Engineer: The target is erythromycin esterase from Bacillaceae: MRQNIREEMESKGMELMEELQQQRFPDSKIYKIVLRTMENRVNYLKATLEKSFSKLFEYRDALMAKNLEFLAKEIYPNEKFIIWAHNMHISKNTSAKRLSAYKSFVENLSQTMKEKSFVLGLYAKEGKMLDYTGKEYPIKKLGKKHLESLLDHSPYQNSFIQCNGNWAQKKWRAYEGGAMPTSFVPAQQYDGILFFKYVSPAYFFDVSEKNREK

The starting minibinder is: MIKSTKDEYGIEFYDDVEAIADFVDDDDDNDILIIGVESPEMEKYIKELKKAFKKPTPVLNIDDLDF

The two are predicted to dock like this:
């Protein structure tokens, strides 16, 4: 762990320094990024020595939320961002979902940043996903009271839905990551939902090649 | 035009990424779009979504914020 963290920090620092030396950004912005990165890496190393695995996971989401706020306020104040993440990082109230006792990345955002954020959760009807070891597993079969069964009424294969109707004020069951049972009130967790009737495993391959096999 | 369909439960379904961009761009308070991604189908969706925004929109994985 400590050796891998050092290698990652050095690699990220070198990539940033190379990009900064190309002088594509004002010097004051480059200086701010470098200083913040160095401070963050020192504090993260200290945390790896002092904290349990679950506390490090919580620490990392808090760090990433602070870094987004830094980028949005100090580096790119006039741009919109798209942040993509596994669904586990994005719930607005993870304790109400009974999945975790710690705050998500989204929950760690400042109140101002939360008000400027539009959060989309992902759920799927069927297909396969990958576990952390790269092994495929099928999405579990849906029950009648599952959110995914409600959303399956869509005529579309892939749907965007706002969490703004009476249905979104009710508690629904769901499968987080297609496998972990949860229940939640959609409007308390997300601004909207992306619903896919079919998903395939996310390998490290080009998406175009996978789509040809479907 | 943005396609949508409303079902018997009052749920409005959109099949086009432009609907997301409209809701985010129409509200000055929606500067950040945060999206769950678990599949290659979603990665394609993000690419199309980036094209639908009117402003330059950096796309980051959450791991890019670990600096």
């Amino acid at each position: 762990m400590r050796q891998n963290i050092r290698e990652e920090m050095e690699s990220k620092g070198m990539e940033l320094m190379e990009e900064l030396q190309q002088q594509r950004f004002p010097d004051s912005k480059i200086y701010k990024i470098v200083l913040r990165t160095m401070e963050n890496r020192v504090n993260y190393l200290k945390a790896t020595l002092e904290k349990s695995f679950s506390k490090l996971f919580e620490y990392r989401d808090a760090l990433m939320a602070k870094n987004l706020e830094f980028l949005a306020k100090e580096i790119y104040p006039n741009e919109k961002f798209i942040i993509w993440a596994h669904n586990m990082h994005i719930s607005k109230n993870t304790s109400a979902k009974r999945l975790s006792a710690y705050k998500s990345f989204v929950e760690n955002l400042s109140q101002t940043m939360k008000e400027k954020s539009f959060v989309l959760g992902l759920y799927a009807k069927e297909g396969k996903m990958l576990d952390y070891t790269g092994k495929e597993y099928p999405i579990k079969k849906l029950g009648k009271k599952h959110l995914e069964s409600l959303l399956d009424h869509s005529p579309y294969q892939n749907s965007f839905i706002q969490c703004n109707g009476n249905w979104a004020q009710k508690k629904w069951r769901a499968y987080e990551g297609g496998a972990m049972p949860t229940s939640f009130v959609p409007a308390q967790q997300y601004d909207g939902i992306l619903f896919f009737k079919y998903v395939s495993p996310a390998y490290f391959f080009d998406v175009s090649e996978k789509n040809r096999e479907k | 035009m943005i396609k949508s369909t409303k079902d018997e439960y009052g749920i409005e379904f959109y099949d086009d990424v432009e609907a997301i961009a409209d809701f985010v761009d129409d509200d000055d308070d929606n500067d950040i779009l945060i999206i769950g991604v678990e599949s290659p189908e979603m990665e394609k969706y993000i690419k199309e979504l980036k094209k639908a925004f009117k402003k330059p929109t950096p796309v980051l994985n959450i791991d890019d914020l670990d600096f």

Analyst: Every structure and binding outcome here is computed from models of the complex, not measured.

Engineer: The first design changes binder tyrosine 14 to methionine and isoleucine 20 to leucine. Both old residues touch target Phe160, and Ile20 also reaches target Leu120. What happens?

Analyst: Predicted stability is about the same, so the starting sequence remains the baseline. Met14 keeps the backbone hydrogen bond and side-chain contact with target Phe160, while Leu20 loses target Leu120. This patch seems to accept other hydrophobic shapes.

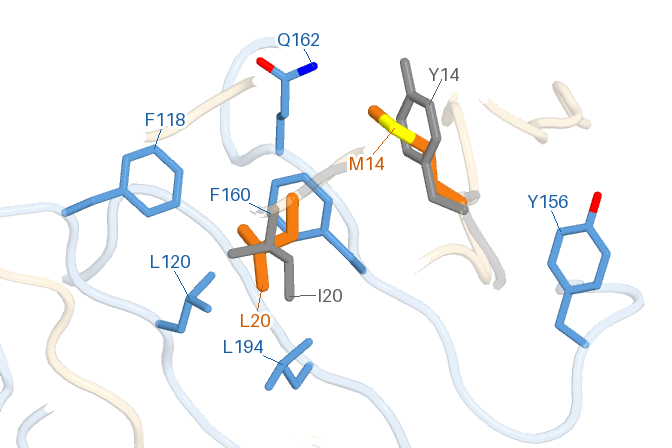
Tyrosine 14 to methionine and isoleucine 20 to leucine near target Leu120 and Phe160, with old side chains gray, new ones orange and target residues blue. These views use one predicted model apiece and draw its polar contacts as dashes; only those that persist from model to model count as bonds in the text.

Engineer: What about tyrosine 9 to lysine with leucine 33 to isoleucine? Tyr9 rests against the target's Leu150 and His153, and Leu33, in a strand, against its Ile82, Phe118 and Leu120.

Analyst: The pair is predicted to stabilize the complex and becomes the baseline. Lys9 retains only target Leu150. Ile33 retains target Ile82 and its backbone hydrogen bonds to target Phe81 and Ile83. Isoleucine's preference for strands may help, but the contacts don't explain the gain, and either replacement could be responsible.

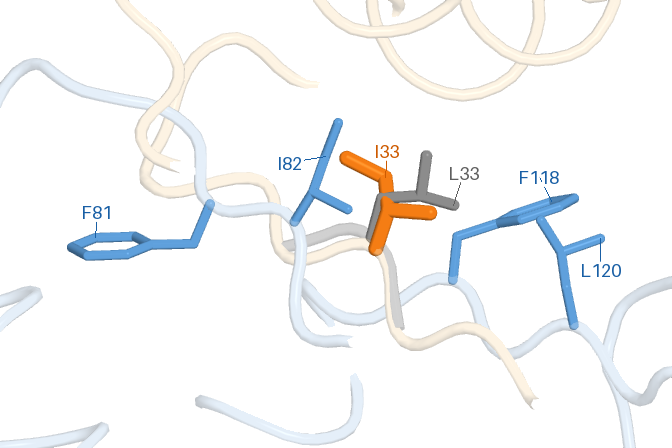
Leucine 33 to isoleucine beside target Phe81, Ile82, Phe118 and Leu120.

Engineer: Then isoleucine 33 to valine and aspartate 66 to glutamate? Ile33 touches target Ile82, and Asp66 forms salt bridges with target Arg41 and Arg60.

Analyst: The prediction hardly moves, and the baseline stays. Val33 loses target Ile82 but keeps its backbone bonds, while Glu66 bridges only to target Arg60. Neither lost contact looks essential.

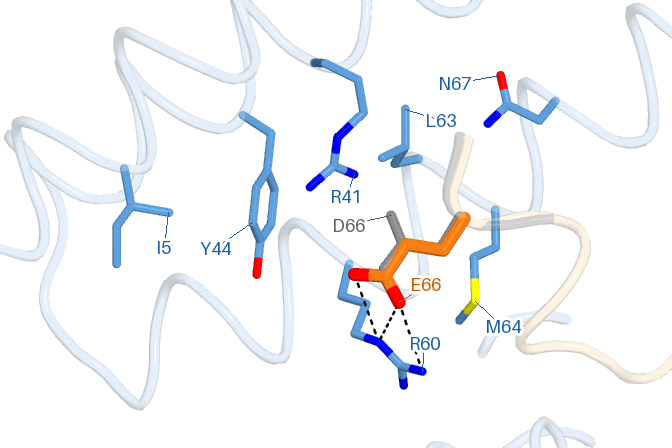
Aspartate 66 to glutamate near target Arg41, Arg60 and Met64.

Engineer: Consider threonine 5 to arginine and lysine 50 to leucine. Thr5 lies against target Pro155 and hydrogen-bonds to target Tyr156, while Lys50 grazes target Ile82.

Analyst: This design is predicted to destabilize the complex and is dropped. Leu50 settles against target Ile82, and Arg5 keeps its neighbors but loses the hydrogen bond. That loss is a doubtful explanation, since the first design loses the same bond harmlessly.

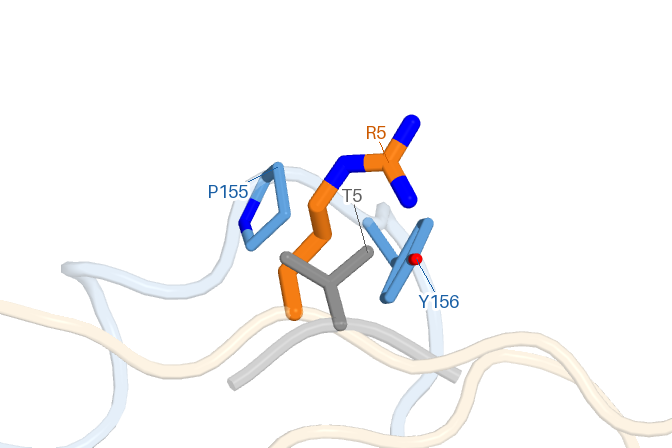
Threonine 5 to arginine beside target Pro155 and Tyr156.

Engineer: And leucine 49 to glutamate with phenylalanine 67 to lysine? Leu49 touches target Ile82, and binder Phe67 sits among the target's Arg36, Thr37, Asn67, Phe70 and Leu71.

Analyst: These replacements are predicted to destabilize the complex severely, so neither is kept. The binder has no reliable modeled placement from which to read contacts. Putting charges against nonpolar surfaces could be costly at either site.

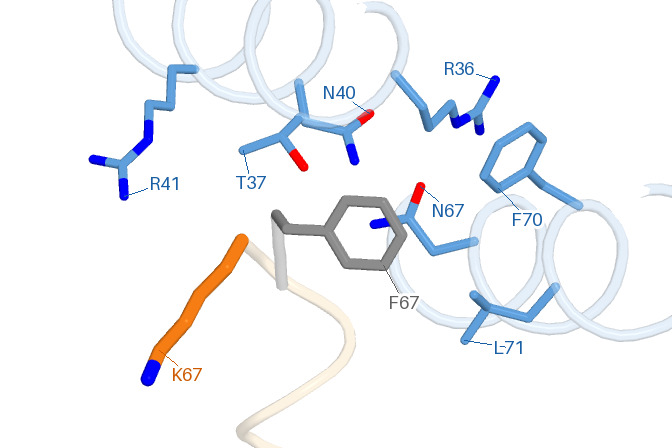
Phenylalanine 67 to lysine near target Arg36, Phe70 and Leu71.

Engineer: How about phenylalanine 53 to histidine and lysine 55 to proline? Both old loop residues lean on target Lys80.

Analyst: They are predicted to destabilize the complex greatly and are discarded. His53 only brushes target Lys80, Pro55 makes no lasting target contact, and binder Asp31 loses its salt bridge to that lysine. A more polar ring or a backbone constrained by proline may unsettle the loop.

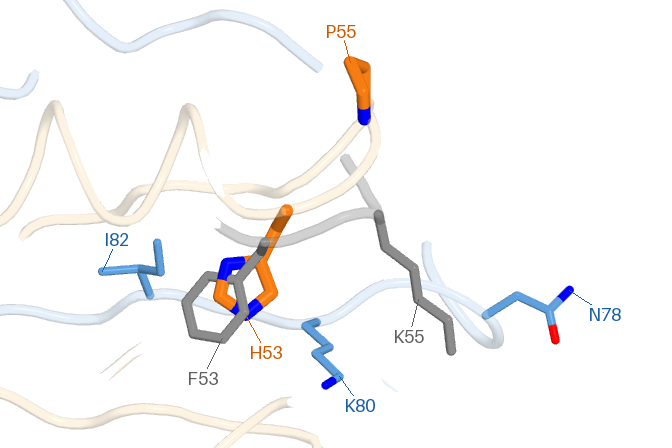
Phenylalanine 53 to histidine and lysine 55 to proline near target Asn78, Lys80 and Ile82.

Engineer: Take methionine 42 to glutamine and aspartate 66 to phenylalanine. Met42 touches the target's Leu122, Leu194 and Phe196, and Asp66 pairs with its Arg41 and Arg60.

Analyst: Predicted stability holds level, as does the baseline. Gln42 loses target Leu194, and Phe66 trades the salt bridges for contact with target Tyr44 and Leu63. Position 66 apparently needs no negative charge.

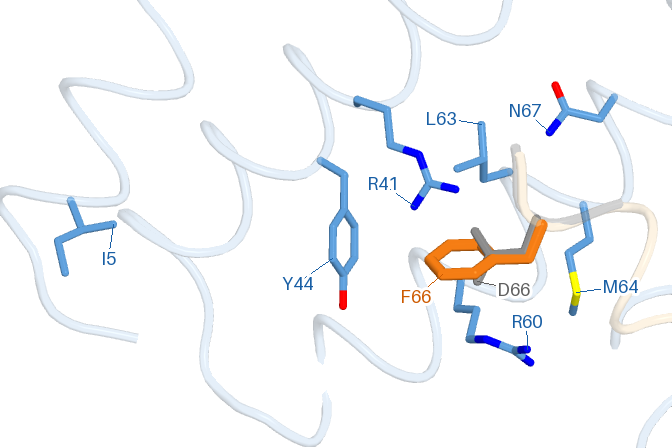
Aspartate 66 to phenylalanine among target Tyr44, Arg60, Leu63 and Met64.

Engineer: What of isoleucine 20 to valine and tyrosine 45 to tryptophan? Ile20 meets the target's Phe118, Leu120 and Phe160, and Tyr45 its Leu194 and Phe196.

Analyst: The complex is predicted to be about as stable, so neither carries forward. Val20 keeps the same partners, and Trp45 adds target Asn158 and Ser159. The larger ring seems to fit without any clear benefit.

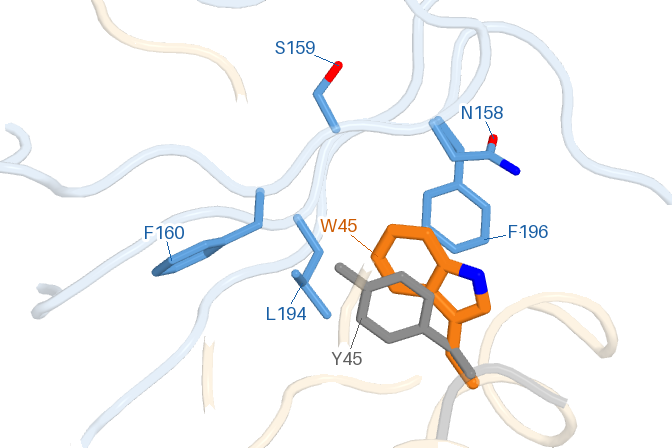
Tyrosine 45 to tryptophan near target Asn158, Ser159, Leu194 and Phe196.

Engineer: Suppose we change proline 58 to glutamine and aspartate 66 to methionine. Pro58 touches the target's Glu79 and Phe81, and Asp66 has its salt bridges.

Analyst: No real change is predicted, and the baseline stands. Gln58 adds hydrogen bonds to target Glu79 and Lys80, while Met66 lies along target Arg60, Leu63 and Met64. The new bonds may merely replace bonds to water.

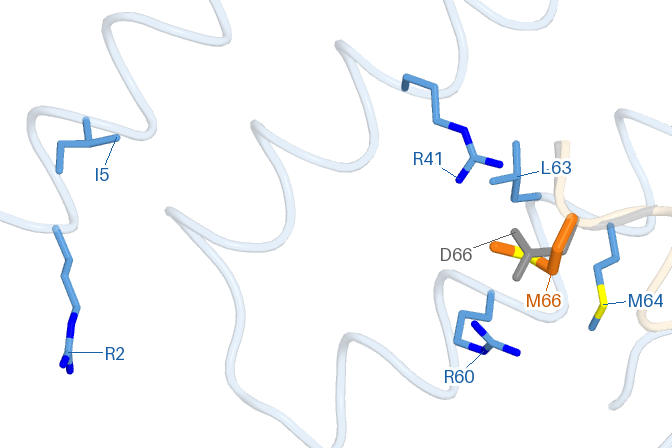
Aspartate 66 to methionine beside target Arg60, Leu63 and Met64.

Engineer: What follows from isoleucine 35 to glycine and proline 40 to lysine? Ile35 touches target Leu120 and makes backbone bonds to target Ile83 and Ala85. Pro40 rests on target Ser200, Pro201 and Ala202.

Analyst: Together they are predicted to stabilize the complex, giving a new baseline. Gly35 makes a backbone bond to target Leu120, and Lys40 makes one to target Ser200. The binder strand also shifts register, with Ile33 and Ile34 each taking over the next residue's former role. Glycine's flexibility may permit that shift, and lysine offers a backbone NH that proline lacks, but their contributions can't be separated.

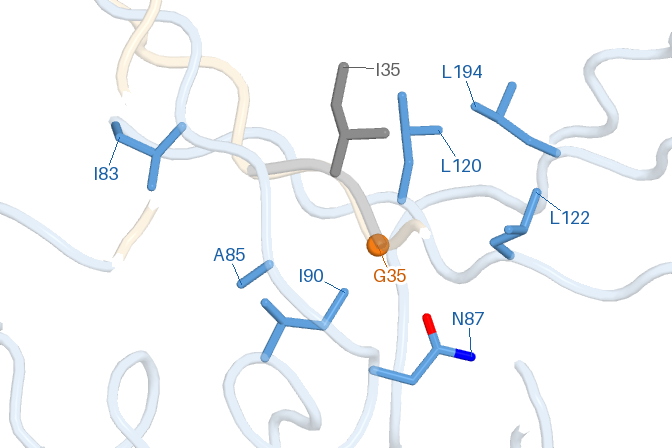
Isoleucine 35 to glycine near target Ile83, Ala85 and Leu120.

Engineer: Now alanine 19 to leucine and leucine 60 to isoleucine? Ala19 touches target Phe160. Binder Leu60 touches target Phe81 and pairs its backbone with target Ile82 and Trp84.

Analyst: The design is predicted to destabilize the complex and is set aside. Both new residues keep those partners, so their contacts offer little explanation. Extra bulk at 19 or altered branching at 60 might fit less well.

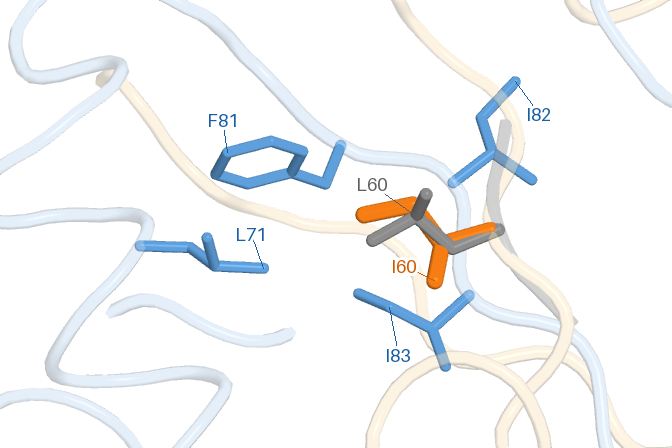
Leucine 60 to isoleucine beside target Leu71, Phe81 and Ile82.

Engineer: And phenylalanine 13 to tyrosine with phenylalanine 67 to serine? Phe13 nestles among the target's Leu151, His153, Tyr156 and Ile161, and binder Phe67 reaches its Phe70 and Leu71.

Analyst: Predicted stability is essentially unchanged, so the baseline remains. Tyr13 loses only target His153, while Ser67 scarcely reaches the target. The terminal ring looks dispensable, suggesting that the earlier large loss came from Glu49 or from lysine specifically at 67.

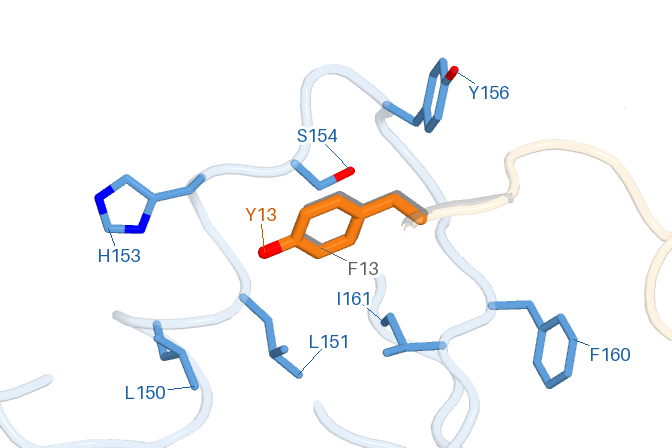
Phenylalanine 13 to tyrosine among target Leu151, His153, Tyr156 and Ile161.

Engineer: What about isoleucine 33 to valine with isoleucine 62 to phenylalanine? Ile33 now touches the target's Ile90, Phe105, Val106 and Ser117, and Ile62 its Met64, Ala85, His89 and Phe105.

Analyst: The prediction is level with the baseline, which stays. Val33 touches target Ile90 and Val119 with its backbone bonds intact, and Phe62 keeps all of isoleucine's partners. There appears to be room for a ring at 62.

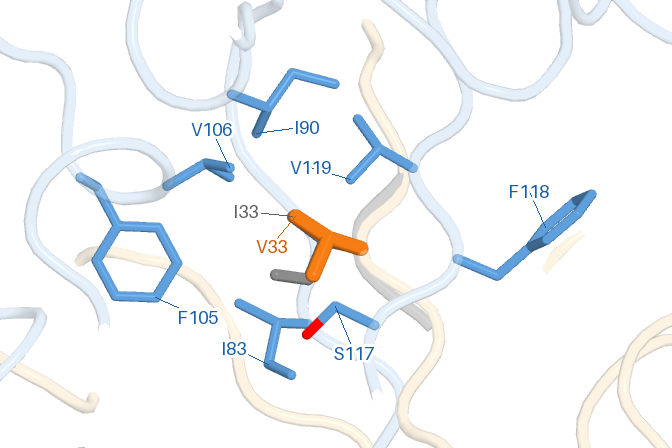
Isoleucine 33 to valine near target Ile90, Phe105, Val106 and Val119.

Engineer: Consider serine 39 to lysine and leucine 60 to glutamine. Ser39 touches target Val199, and binder Leu60 lies against target Phe81.

Analyst: This pair is predicted to destabilize the complex sharply and is dropped. Lys39 adds contact with target Phe196 and a hydrogen bond to the backbone of target Tyr198. Gln60 loses target Phe81 and the backbone bond to target Ile82. A polar side chain probably suits that hydrophobic site poorly, though Lys39 may contribute.

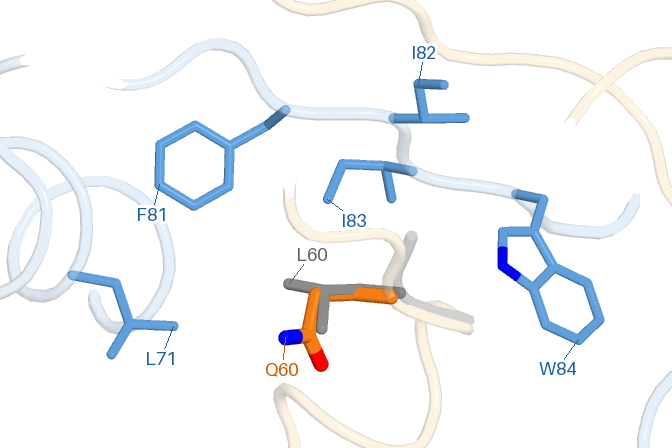
Leucine 60 to glutamine near target Phe81, Ile82 and Trp84.

Engineer: How do isoleucine 33 to leucine and aspartate 66 to glycine fare? Ile33 sits by the target's Ile90 and Phe105, and Asp66 bridges to its Arg41 and Arg60.

Analyst: They leave predicted stability much as it is, and neither is adopted. Leu33 touches target Ile83, Phe105, Ser117 and Val119 and keeps its backbone bonds. Gly66 makes only faint contact, further suggesting that the salt bridges matter little.

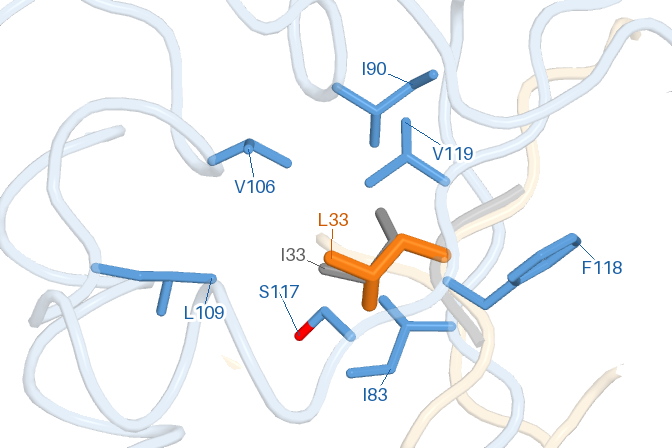
Isoleucine 33 to leucine near target Ile83, Ile90, Ser117 and Val119.

Engineer: Then glycine 36 to leucine and isoleucine 62 to valine? Gly36 makes a backbone bond to target Ala85, and Ile62 touches target Met64, Ala85, His89 and Phe105.

Analyst: These are predicted to destabilize the complex, so the baseline holds. Val62 keeps the same partners. Leu36 presses against target Trp84, Ala85 and His86, while binder Glu38 loses target Trp84 and its hydrogen bond to target His86. Leucine may crowd the loop, or valine may underfill its site.

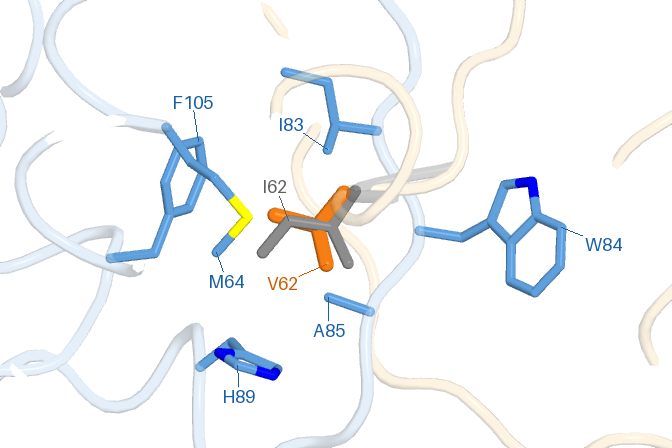
Isoleucine 62 to valine among target Met64, Ala85, His89 and Phe105.

Engineer: What about isoleucine 34 to glutamate and glutamate 41 to tyrosine? Ile34 touches target Leu120 and makes backbone bonds to target Ile83 and Ala85. Binder Glu41 lies along target Phe196, Tyr198 and Val199 and hydrogen-bonds to target Ser200.

Analyst: The design is predicted to destabilize the complex heavily and is discarded. Glu34 loses the strand pairing and moves toward target His86, Asn87 and Ile90. Tyr41 touches only target Asn158 and Phe196. Burying a charge and losing the bonds to target Ser200 are both plausible costs.

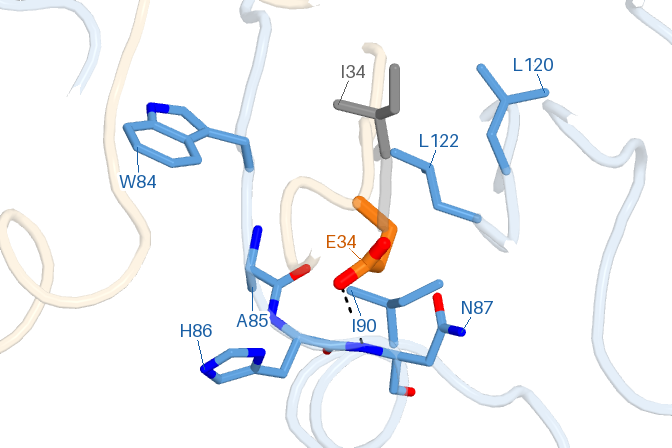
Isoleucine 34 to glutamate near target Ala85, Asn87, Ile90 and Leu120.

Engineer: And lysine 9 to asparagine with glycine 35 to isoleucine? Lys9 touches target Leu150, and Gly35 makes a backbone bond to target Leu120.

Analyst: They are predicted to destabilize the complex and are not kept. Asn9 only skims target Leu150 and His153. Ile35 resumes its earlier pairing with target Ile83 and Ala85. That fits a benefit from the shifted register, though weaker contact at 9 could also matter.

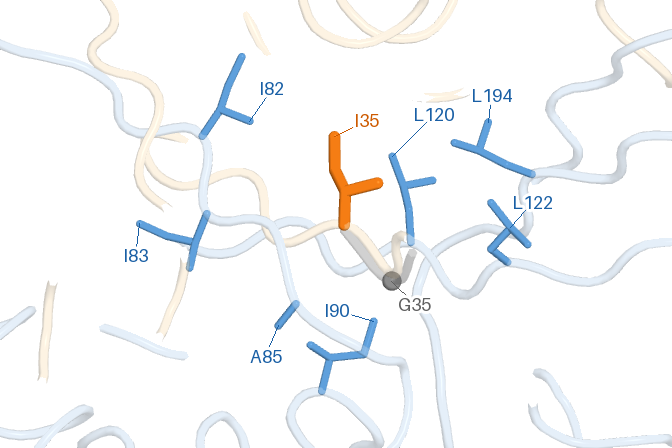
Glycine 35 to isoleucine near target Ile83, Ala85 and Leu120.

Engineer: Which design is best overall?

Analyst: The baseline carrying tyrosine 9 to lysine, leucine 33 to isoleucine, isoleucine 35 to glycine and proline 40 to lysine. These are predicted to stabilize the complex greatly relative to the start, with a confidently modeled interface. Its sequence is: MIKSTKDEKGIEFYDDVEAIADFVDDDDDNDIIIGGVESKEMEKYIKELKKAFKKPTPVLNIDDLDF

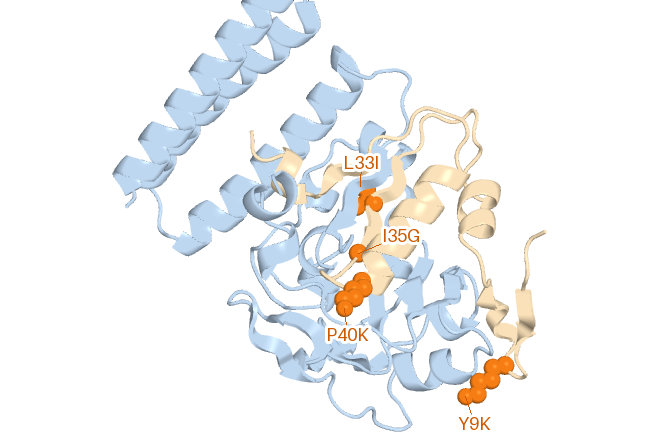
The final complex, with the target pale blue, the binder pale orange and side chains that differ from the start as orange spheres.

Engineer: So what does this target want from a binder?

Analyst: The predictions favor backbone pairing with the target's strands, from Phe81 to Ala85 and from Phe118 to Leu120, supplied by binder residues 31 to 36 and 58 to 62. On the binder, they favor an aliphatic side chain at 33, isoleucine at 34, glycines at 35 and 36, leucine at 60 and a sizable hydrophobe at 62. Around that core, they favor keeping Lys9, an aromatic at 13, Leu49 and Phe53, with Lys40 and Glu41 bonding to target Ser200. Position 66 tolerates very different side chains.

Because the replacements come in pairs, the cautions are inferences. The predictions argue against charge at 34 or 49, a polar residue at 60, proline at 55 and added bulk at 35 or 36.